Mutating a nanobody against a MoaD/ThiS family protein

The surface this nanobody covers is a patch of beta strands and their connecting loops, with a helix at one edge, and it mixes hydrophobic side chains with charged and polar ones. It belongs to the target, a MoaD/ThiS family protein from Pseudomonadota. All structures and changes in binding described here are computed predictions, and none has been measured.

Target sequence: MSGTIELRAFMGLTDVFKERQWTNPTFFPLDQEVTGAELMAQLDIPMARVEVIFINRLAIAADDAVIQPGDRVALVPPGVPGPHRYLLGFKNRKD

Starting nanobody: QVQLQESGGGLEQAGDSLRLSCAASGLTSGLEGMGWFRQAPGKEREFVAYIRWDGGKTYYTNSVKGRFTISRDNAKNTVYLQMNSLKPEDTAVYYCARLDDSSDSPWIPLNVYWGQGTQVTVSS

Here is the predicted structure of the unmutated complex.
């Protein structure tokens, strides 16, 4: 759908969606390109609660993210271990 | 095995232009998109630009908007980064990245592949 994003919350962020009575994923209005910070402000979610944003499978640090209408967007909180850190090149070890 | 080969890096003066190329070979799965990340000394790797293969939608980090242009050549499985109005802050190793799609998850890629990097140095 143009004019929206498909928005999904991971881990503890799912509680925000529950409190708002949103499905997960949900469709959120967005009619122009925004940064990760601008999206979080529109969502009224502090940037500190999100470390990584997936955009159409691309994992980007929330500070660097760019989101456009029609994107599939997933919000990932800080401290979640797993492959997204590897996919971003945030290796804790060489190899 | 998928391999990514970056080329086009070099030493430039501030205000100059440079074009990076990244050719992919050994393709075994569907392609979600390709892009560029960069890493300056002492800093974490950061997103620069990305192009989705289906439809060609482009994404840029704010610091490069209006200066850098990402484009693709579908027939050659190649992505390009045209870097205009270069600044010393653009000095970094530039890494090409390729995301494969996944039929099992629209949220997480099947695989991410990285090139070995190409150095871009911009003098004031």
């Amino acid at each position: 759908m143009s004019g929206t994003i498909e928005l999904r919350a991971f881990m503890g962020l799912t509680d925000v969606f529950k409190e708002r009575q949103w499905t997960n994923p949900t469709f959120f209005p967005l009619d122009q390109e925004v940064t990760g910070a601008e999206l979080m402000a529109q969502l009224d979610i502090p940037m500190a609660r999100v470390e990584v944003i997936f955009i159409n499978r691309l994992a980007i640090a929330a500070d660097d993210a760019v989101i456009q209408p029609g994107d599939r967007v997933a919000l990932v909180p800080p401290g979640v271990p797993g492959p997204h850190r590897y996919l971003l090149g945030f290796k804790n070890r060489k190899d | 095995q998928v391999q990514l080969q970056e080329s086009g890096g070099g030493l430039e003066q501030a205000g100059d232009s440079l074009r990076l190329s990244c050719a992919a070979s050994g393709l075994t799965s569907g392609l979600e998109g390709m892009g560029w990340f960069r890493q300056a000394p002492g800093k974490e790797r950061e997103f620069v630009a990305y192009i989705r293969w289906d439809g060609g939608k482009t994404y840029y980090t704010n610091s490069v908007k209006g200066r850098f242009t990402i484009s693709r050549d579908n027939a050659k499985n190649t992505v390009y980064l045209q870097m205009n109005s270069l600044k010393p802050e653009d000095t970094a190793v530039y890494y090409c990245a390729r995301l494969d799609d996944s039929s099992d998850s629209p949220w997480i890629p099947l695989n991410v592949y990285w090139g070995q990097g190409t150095q871009v140095t911009v003098s004031s």

Residues are numbered sequentially along each chain, without an antibody numbering scheme. In the starting model, the binder's CDR2 meets target Asn56, Leu58 and the stretch from Val66 to Asp71. CDR3 runs past target Arg57 and Leu87 and lays its Trp107 across target Glu6, Arg8, Pro25 and Arg72 to Ala74. Every mutation is in the binder. Each trial is compared with the working design, the best so far, which at first is the starting nanobody.

Trial 1. The mutations p.Leu31Ile in CDR1 and p.Leu110Gly in CDR3 replace leucines that have no consistent contact with the target. The pair gives a predicted gain and enters the working design. Ile31 stays clear of the target, Gly110 grazes target Leu87, and binder Phe37 loses its contact with target Leu58. These small shifts do not explain the gain. Glycine may let CDR3 bend more comfortably, but this trial cannot apportion credit between the mutations.

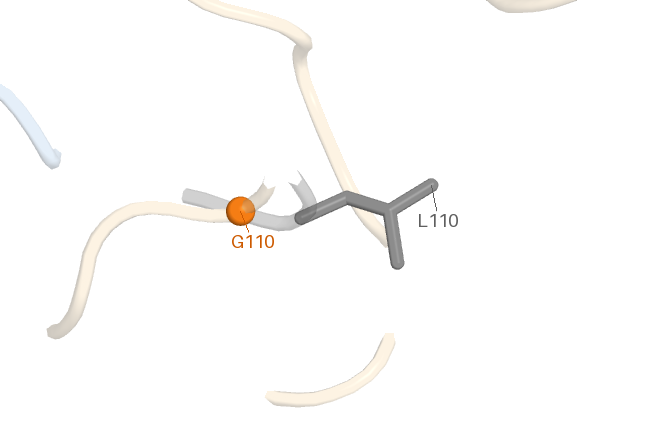
Close-up of p.Leu110Gly, with no target residue near enough to draw; in the close-ups, old side chains are gray, new ones orange and target residues blue. In every panel, a dashed line is a polar contact in that particular model; only those that persist from model to model count as bonds in the text.

Trial 2. In CDR2, p.Tyr50Gln replaces an aromatic ring that rests against target Leu58. Predicted binding is greatly reduced, and Tyr50 stays. The variant cannot be placed reliably on the target, so its contacts are unknown. A flexible, polar glutamine probably makes a poor cover for a leucine, compared with the broad face of a ring.

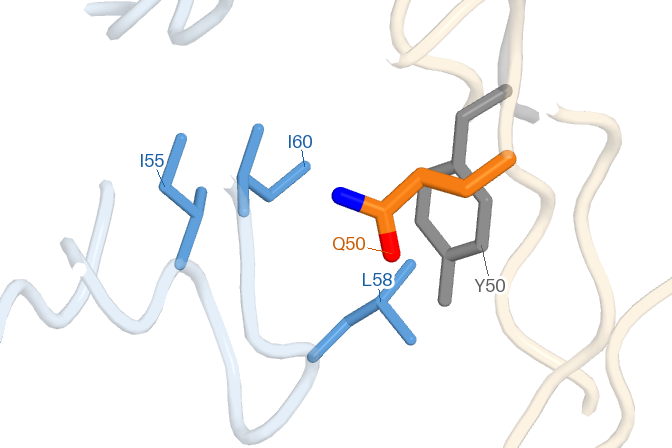
The p.Tyr50Gln site with target Ile55, Leu58 and Ile60.

Trial 3. Pro109 of CDR3 lies against target Phe54 and Arg57, and p.Pro109Val exchanges it for a small branched residue. The result is a large predicted loss, so proline is retained. Val109 only brushes target Phe54, Arg57 and Leu87, and the salt bridge from binder Glu32 to target Arg57 disappears. Since valine is also hydrophobic, the likely difference is proline's ring, which restricts the backbone and offers a compact surface to the phenylalanine.

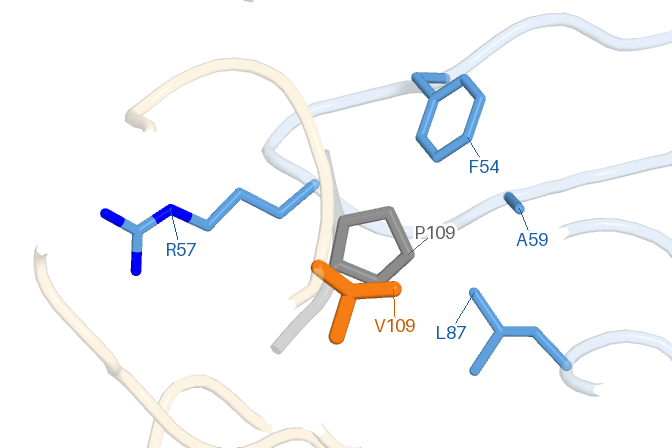
Position 109 in p.Pro109Val, beside target Phe54, Arg57, Ala59 and Leu87.

Trial 4. Near the end of CDR3, p.Val112Pro alters a residue that sits against target Leu87. The mutation is predicted to stabilize the complex and is carried forward. Pro112 keeps the leucine contact, while binder Gly110 gains a backbone-to-backbone hydrogen bond with target Arg57. In exchange, binder Ser105 loses its backbone hydrogen bond to that arginine, Pro109 no longer lies against it, and Tyr59 loses its hydrogen bond to target Asn56. Proline may hold the loop in a more favorable shape while preserving a nonpolar contact.

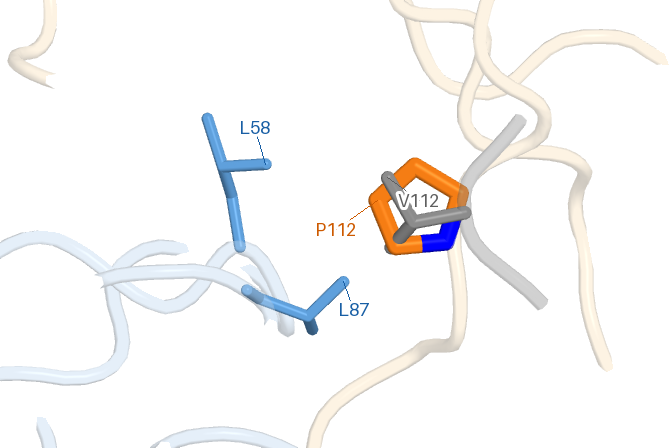
The p.Val112Pro mutation with target Leu58 and Leu87.

Trial 5. At the same position, p.Pro112Glu puts an acidic side chain where proline meets target Leu87. This variant is predicted to bind much worse, and the working design is unchanged. No dependable model of the complex emerges. Valine and proline both offer hydrocarbon to the leucine, whereas a carboxylate would probably give up water there without finding a partner.

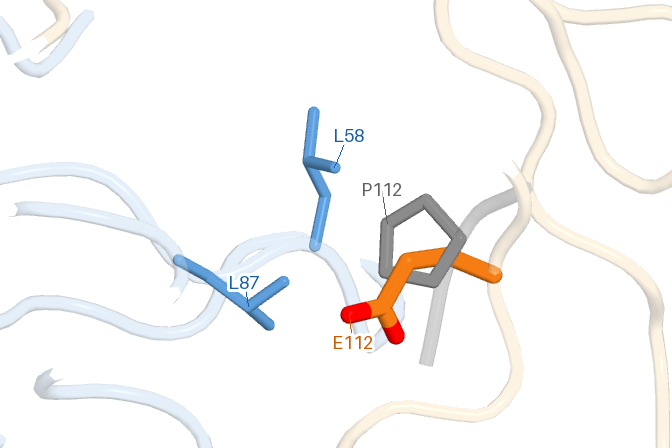
The p.Pro112Glu variant laid onto the earlier design's pose, with target Leu58 and Leu87.

Trial 6. The CDR3 mutation p.Pro106Gly removes a ring that contacts target Arg72, immediately before binder Trp107. A large predicted loss follows, and the mutation is discarded. The binding orientation becomes too uncertain to read contacts from. Glycine has no side chain and allows the most backbone freedom, so it may loosen the segment that presents the tryptophan.

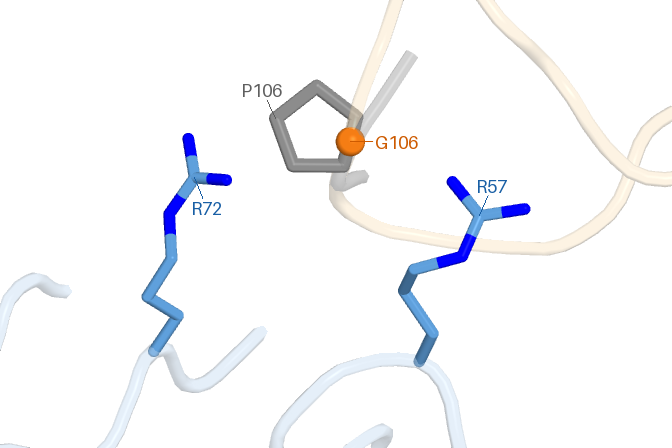
A view of p.Pro106Gly with target Arg57 and Arg72.

Trial 7. CDR3 receives both p.Ser102Pro and p.Gly110Leu. Ser102 has only a glancing contact with target Arg57, while Gly110 is hydrogen-bonded to that residue, backbone to backbone. Together the mutations are predicted to destabilize the complex severely, and neither is kept. There is no trustworthy pose to inspect. Proline could force an awkward turn, or the restored leucine could crowd a loop that now includes Pro112, but their effects cannot be separated.

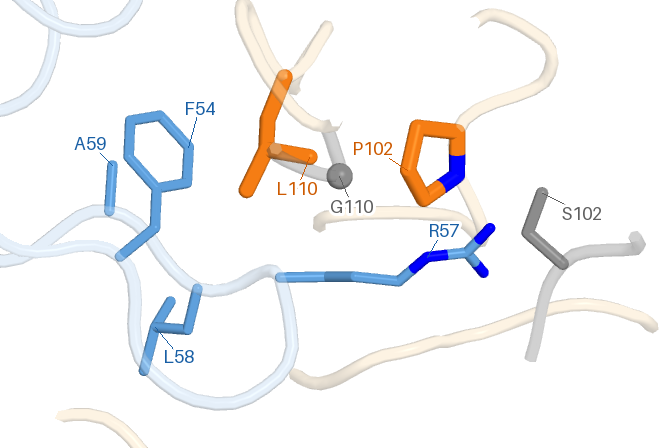
The mutations p.Ser102Pro and p.Gly110Leu near target Phe54, Arg57, Leu58 and Ala59.

Trial 8. The conservative pair p.Ile108Val and p.Asn111Gln changes CDR3 residues that lightly touch target Arg57 and Leu87, respectively. Predicted binding is essentially unchanged, and the working design stands. Val108 makes a backbone hydrogen bond to target Arg57, and Gln111 has no lasting contact. Binder Asp101 gains a salt bridge to that arginine as Leu99 loses touch with it, and binder Tyr59 regains its hydrogen bond to target Asn56. The new polar contacts may simply offset what is lost, since they also compete with water.

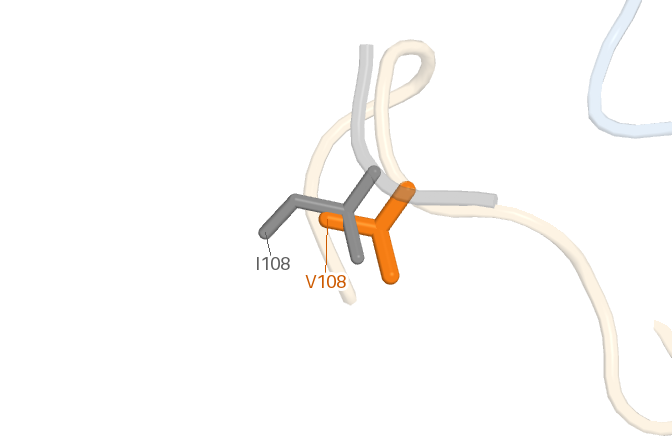
Close-up of p.Ile108Val, with no target residue close enough to be shown.

Trial 9. Tyr59 in CDR2 lies against target Val66, Gln68 and Asp71 and hydrogen-bonds to the aspartate; p.Tyr59Ile makes it aliphatic. Predicted binding falls sharply, so tyrosine remains. The modelling settles on no credible arrangement of the chains. Isoleucine lacks both the flat ring and the hydroxyl, which probably suit this partly polar patch together.

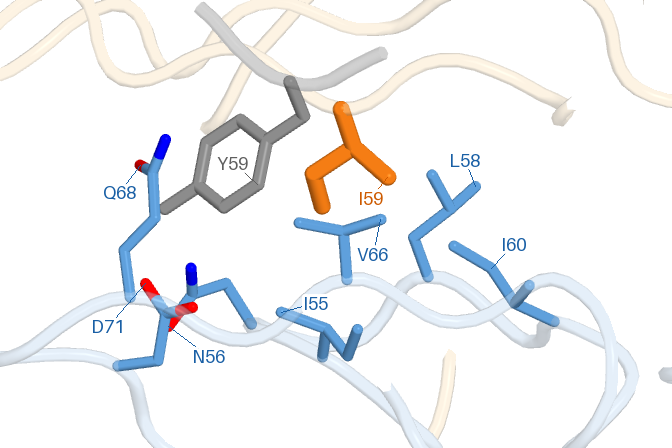
The p.Tyr59Ile site among target residues including Asn56, Val66, Gln68 and Asp71.

Trial 10. With p.Gly110Ser, a small polar side chain is added to the CDR3 residue whose backbone bonds to that of target Arg57. The variant is predicted to bind worse and is set aside. Ser110 preserves the hydrogen bond, so the contacts do not account for the loss. One possibility is that the loop prefers backbone angles that glycine reaches more easily than other residues.

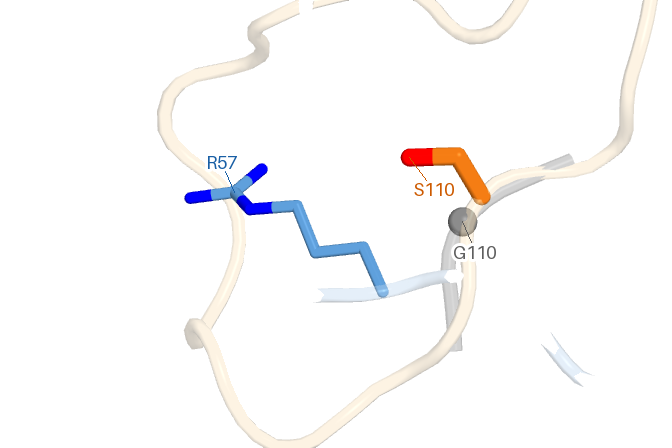
Position 110 in p.Gly110Ser, beside target Arg57.

Trial 11. Back in CDR2, p.Tyr50Arg replaces the ring on target Leu58 with a long, positively charged side chain. The predicted loss is large, and the working design keeps Tyr50. As with glutamine, the placement of the binder is unreliable. Arginine has ample length, so the two results suggest that the leucine needs a broad nonpolar partner.

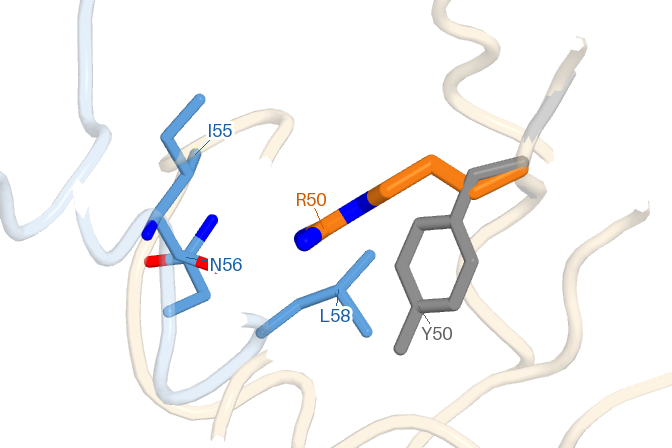
The p.Tyr50Arg variant superimposed on the earlier design's pose, with target Ile55, Asn56 and Leu58.

Trial 12. The CDR2 mutation p.Lys57Thr shortens a side chain that lies along target Gln68 and hydrogen-bonds to the backbone of target Pro69. Predicted binding is much reduced, and lysine is kept. Thr57 merely skims the glutamine and lacks the hydrogen bond. Binder Tyr59 loses target Val66 and Gly110 loses its bond to target Arg57, although Tyr59 recovers its bond to target Asn56 and Pro109 again meets the arginine. Threonine is probably too short to reach the target loop as lysine does.

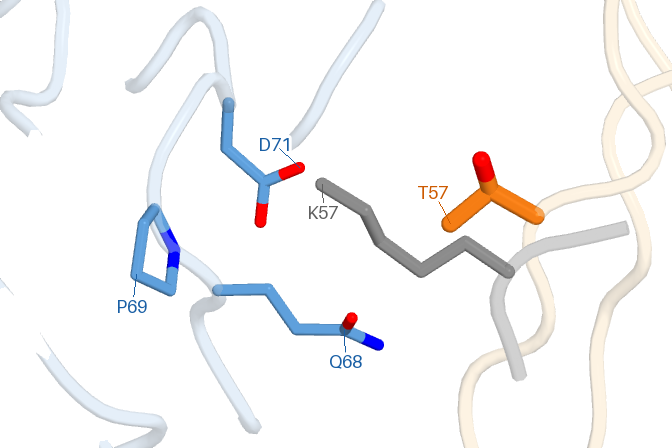
The p.Lys57Thr mutation with target Gln68, Pro69 and Asp71.

Trial 13. In p.Pro106Ile, the CDR3 proline against target Arg72 gives way to a larger hydrophobic residue. This is predicted to destabilize the complex greatly, and Pro106 stays. Ile106 still contacts the arginine, so the contacts leave the loss unexplained. Its branched bulk may distort the turn leading into binder Trp107.

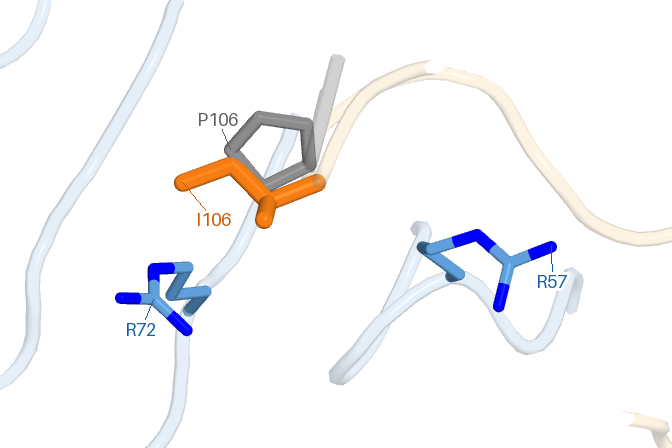
A view of p.Pro106Ile with target Arg57 and Arg72.

Trial 14. The mutation p.Gly110Asn places an amide side chain on the CDR3 residue bonded to the backbone of target Arg57. It brings a predicted loss and is dropped. The backbone bond survives, and binder Pro109 even gains a contact with target Ala59. With serine and asparagine both keeping the bond yet faring worse, a side chain here seems to carry a cost that the contacts do not reveal.

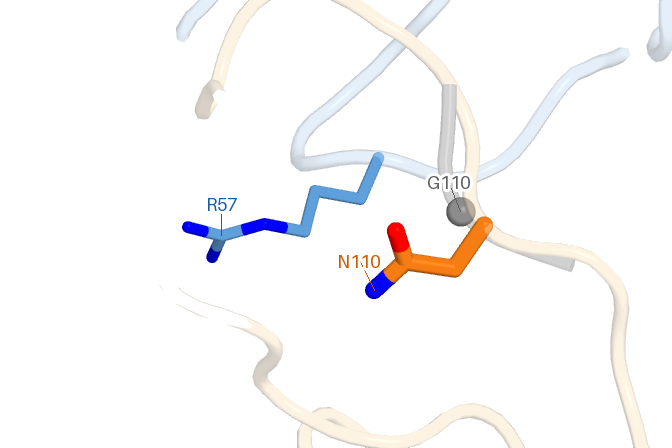
Position 110 in p.Gly110Asn, beside target Arg57.

Trial 15. In CDR1, p.Glu32Thr removes a negative charge from a residue that now only grazes target Asn56. The variant is predicted to bind far worse, so Glu32 is retained. No convincing complex is obtained, and so slight a contact cannot explain the result. Glutamate may offer longer-range attraction to target Arg57, its salt-bridge partner in the starting model, or help to organize the binder's loops.

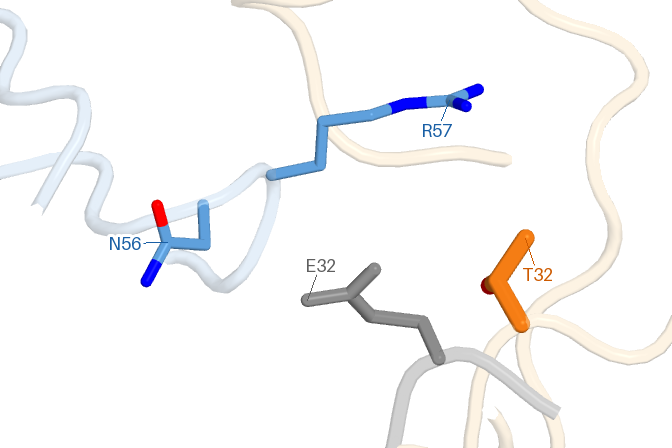
The p.Glu32Thr site with target Asn56 and Arg57.

Trial 16. The CDR2 tyrosine resting on target Leu58 is enlarged by p.Tyr50Trp. Predicted binding is improved, and the mutation joins the working design. Trp50 meets the same leucine without acquiring a new partner. Its wider ring system probably covers the leucine more fully, which fits the large predicted losses with polar glutamine and charged arginine.

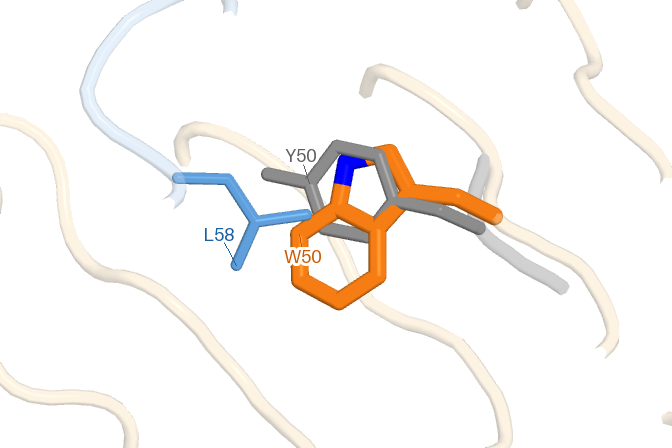
The p.Tyr50Trp mutation beside target Leu58.

Trial 17. The mutations p.Pro106Ser and p.Ile108Met flank Trp107 in CDR3. In the current model, Pro106 contacts target Arg72 and the backbone of Ile108 hydrogen-bonds to target Arg57. Predicted binding stays about the same, and the pair is not adopted. Binder Ser105 and Ser106 make backbone hydrogen bonds to target Arg72, and Met108 reaches target Phe10. Binder Phe37 and Ser102 settle against target Leu58 and Arg57, respectively, while Asn111 leaves target Leu87. Proline is therefore replaceable in this setting. Serine may suit the turn better than glycine or isoleucine, or methionine may compensate for a loss.

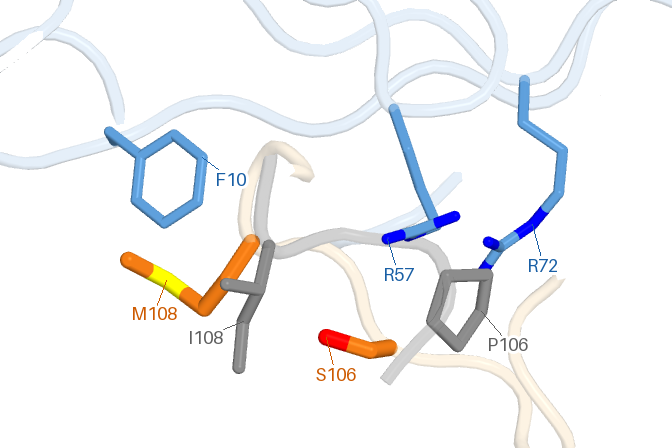
The mutations p.Pro106Ser and p.Ile108Met with target Phe10, Arg57 and Arg72.

The best design overall is the one from trial 16, carrying p.Leu31Ile, p.Tyr50Trp, p.Leu110Gly and p.Val112Pro. It shows a large predicted gain over the starting nanobody, and its interface is modelled with confidence.

Final nanobody: QVQLQESGGGLEQAGDSLRLSCAASGLTSGIEGMGWFRQAPGKEREFVAWIRWDGGKTYYTNSVKGRFTISRDNAKNTVYLQMNSLKPEDTAVYYCARLDDSSDSPWIPGNPYWGQGTQVTVSS

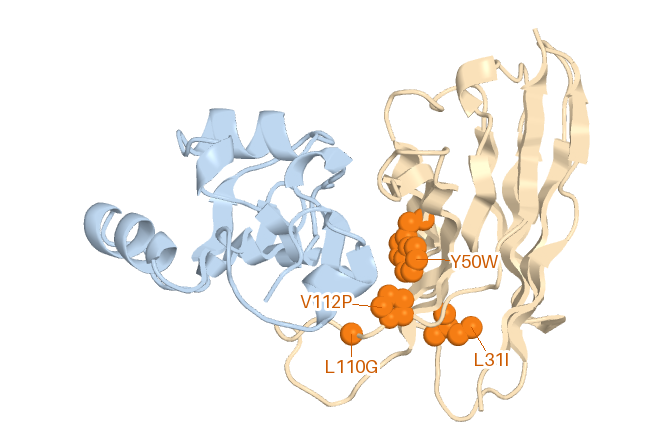
The whole final complex, with the target pale blue, the binder pale orange and side chains that differ from the start shown as orange spheres.

On the CDR2 side, the predictions favor a large aromatic residue at binder position 50, preferably tryptophan, over target Leu58. They also favor Tyr59, with its ring against target Val66 and Gln68 and its hydroxyl available to target Asp71, and a long Lys57 that reaches the backbone of target Pro69. Binder Trp107 spreads across the target's strands and Phe47 covers target Ile60 and Val66, but neither was mutated, so their importance is inferred from contacts alone.

In CDR3, the predictions favor a loop that offers backbone hydrogen bonds to target Arg57, as Asp100, Ile108 and Gly110 do in the final model. They prefer proline at 109 against target Phe54, glycine at 110 and proline at 112, perhaps for its shape, since binder Asn111 supplies the contact with target Leu87 in that model. Proline at 106 is the best-supported choice beside target Arg72, although serine is tolerated together with Met108, and Glu32 is worth keeping despite its slight contact. The changes to avoid, by these predictions, are flexible polar or charged residues at 50, an acid at 112, a side chain at 110, glycine or isoleucine at 106, valine at 109, and shorter replacements for Lys57 and Tyr59.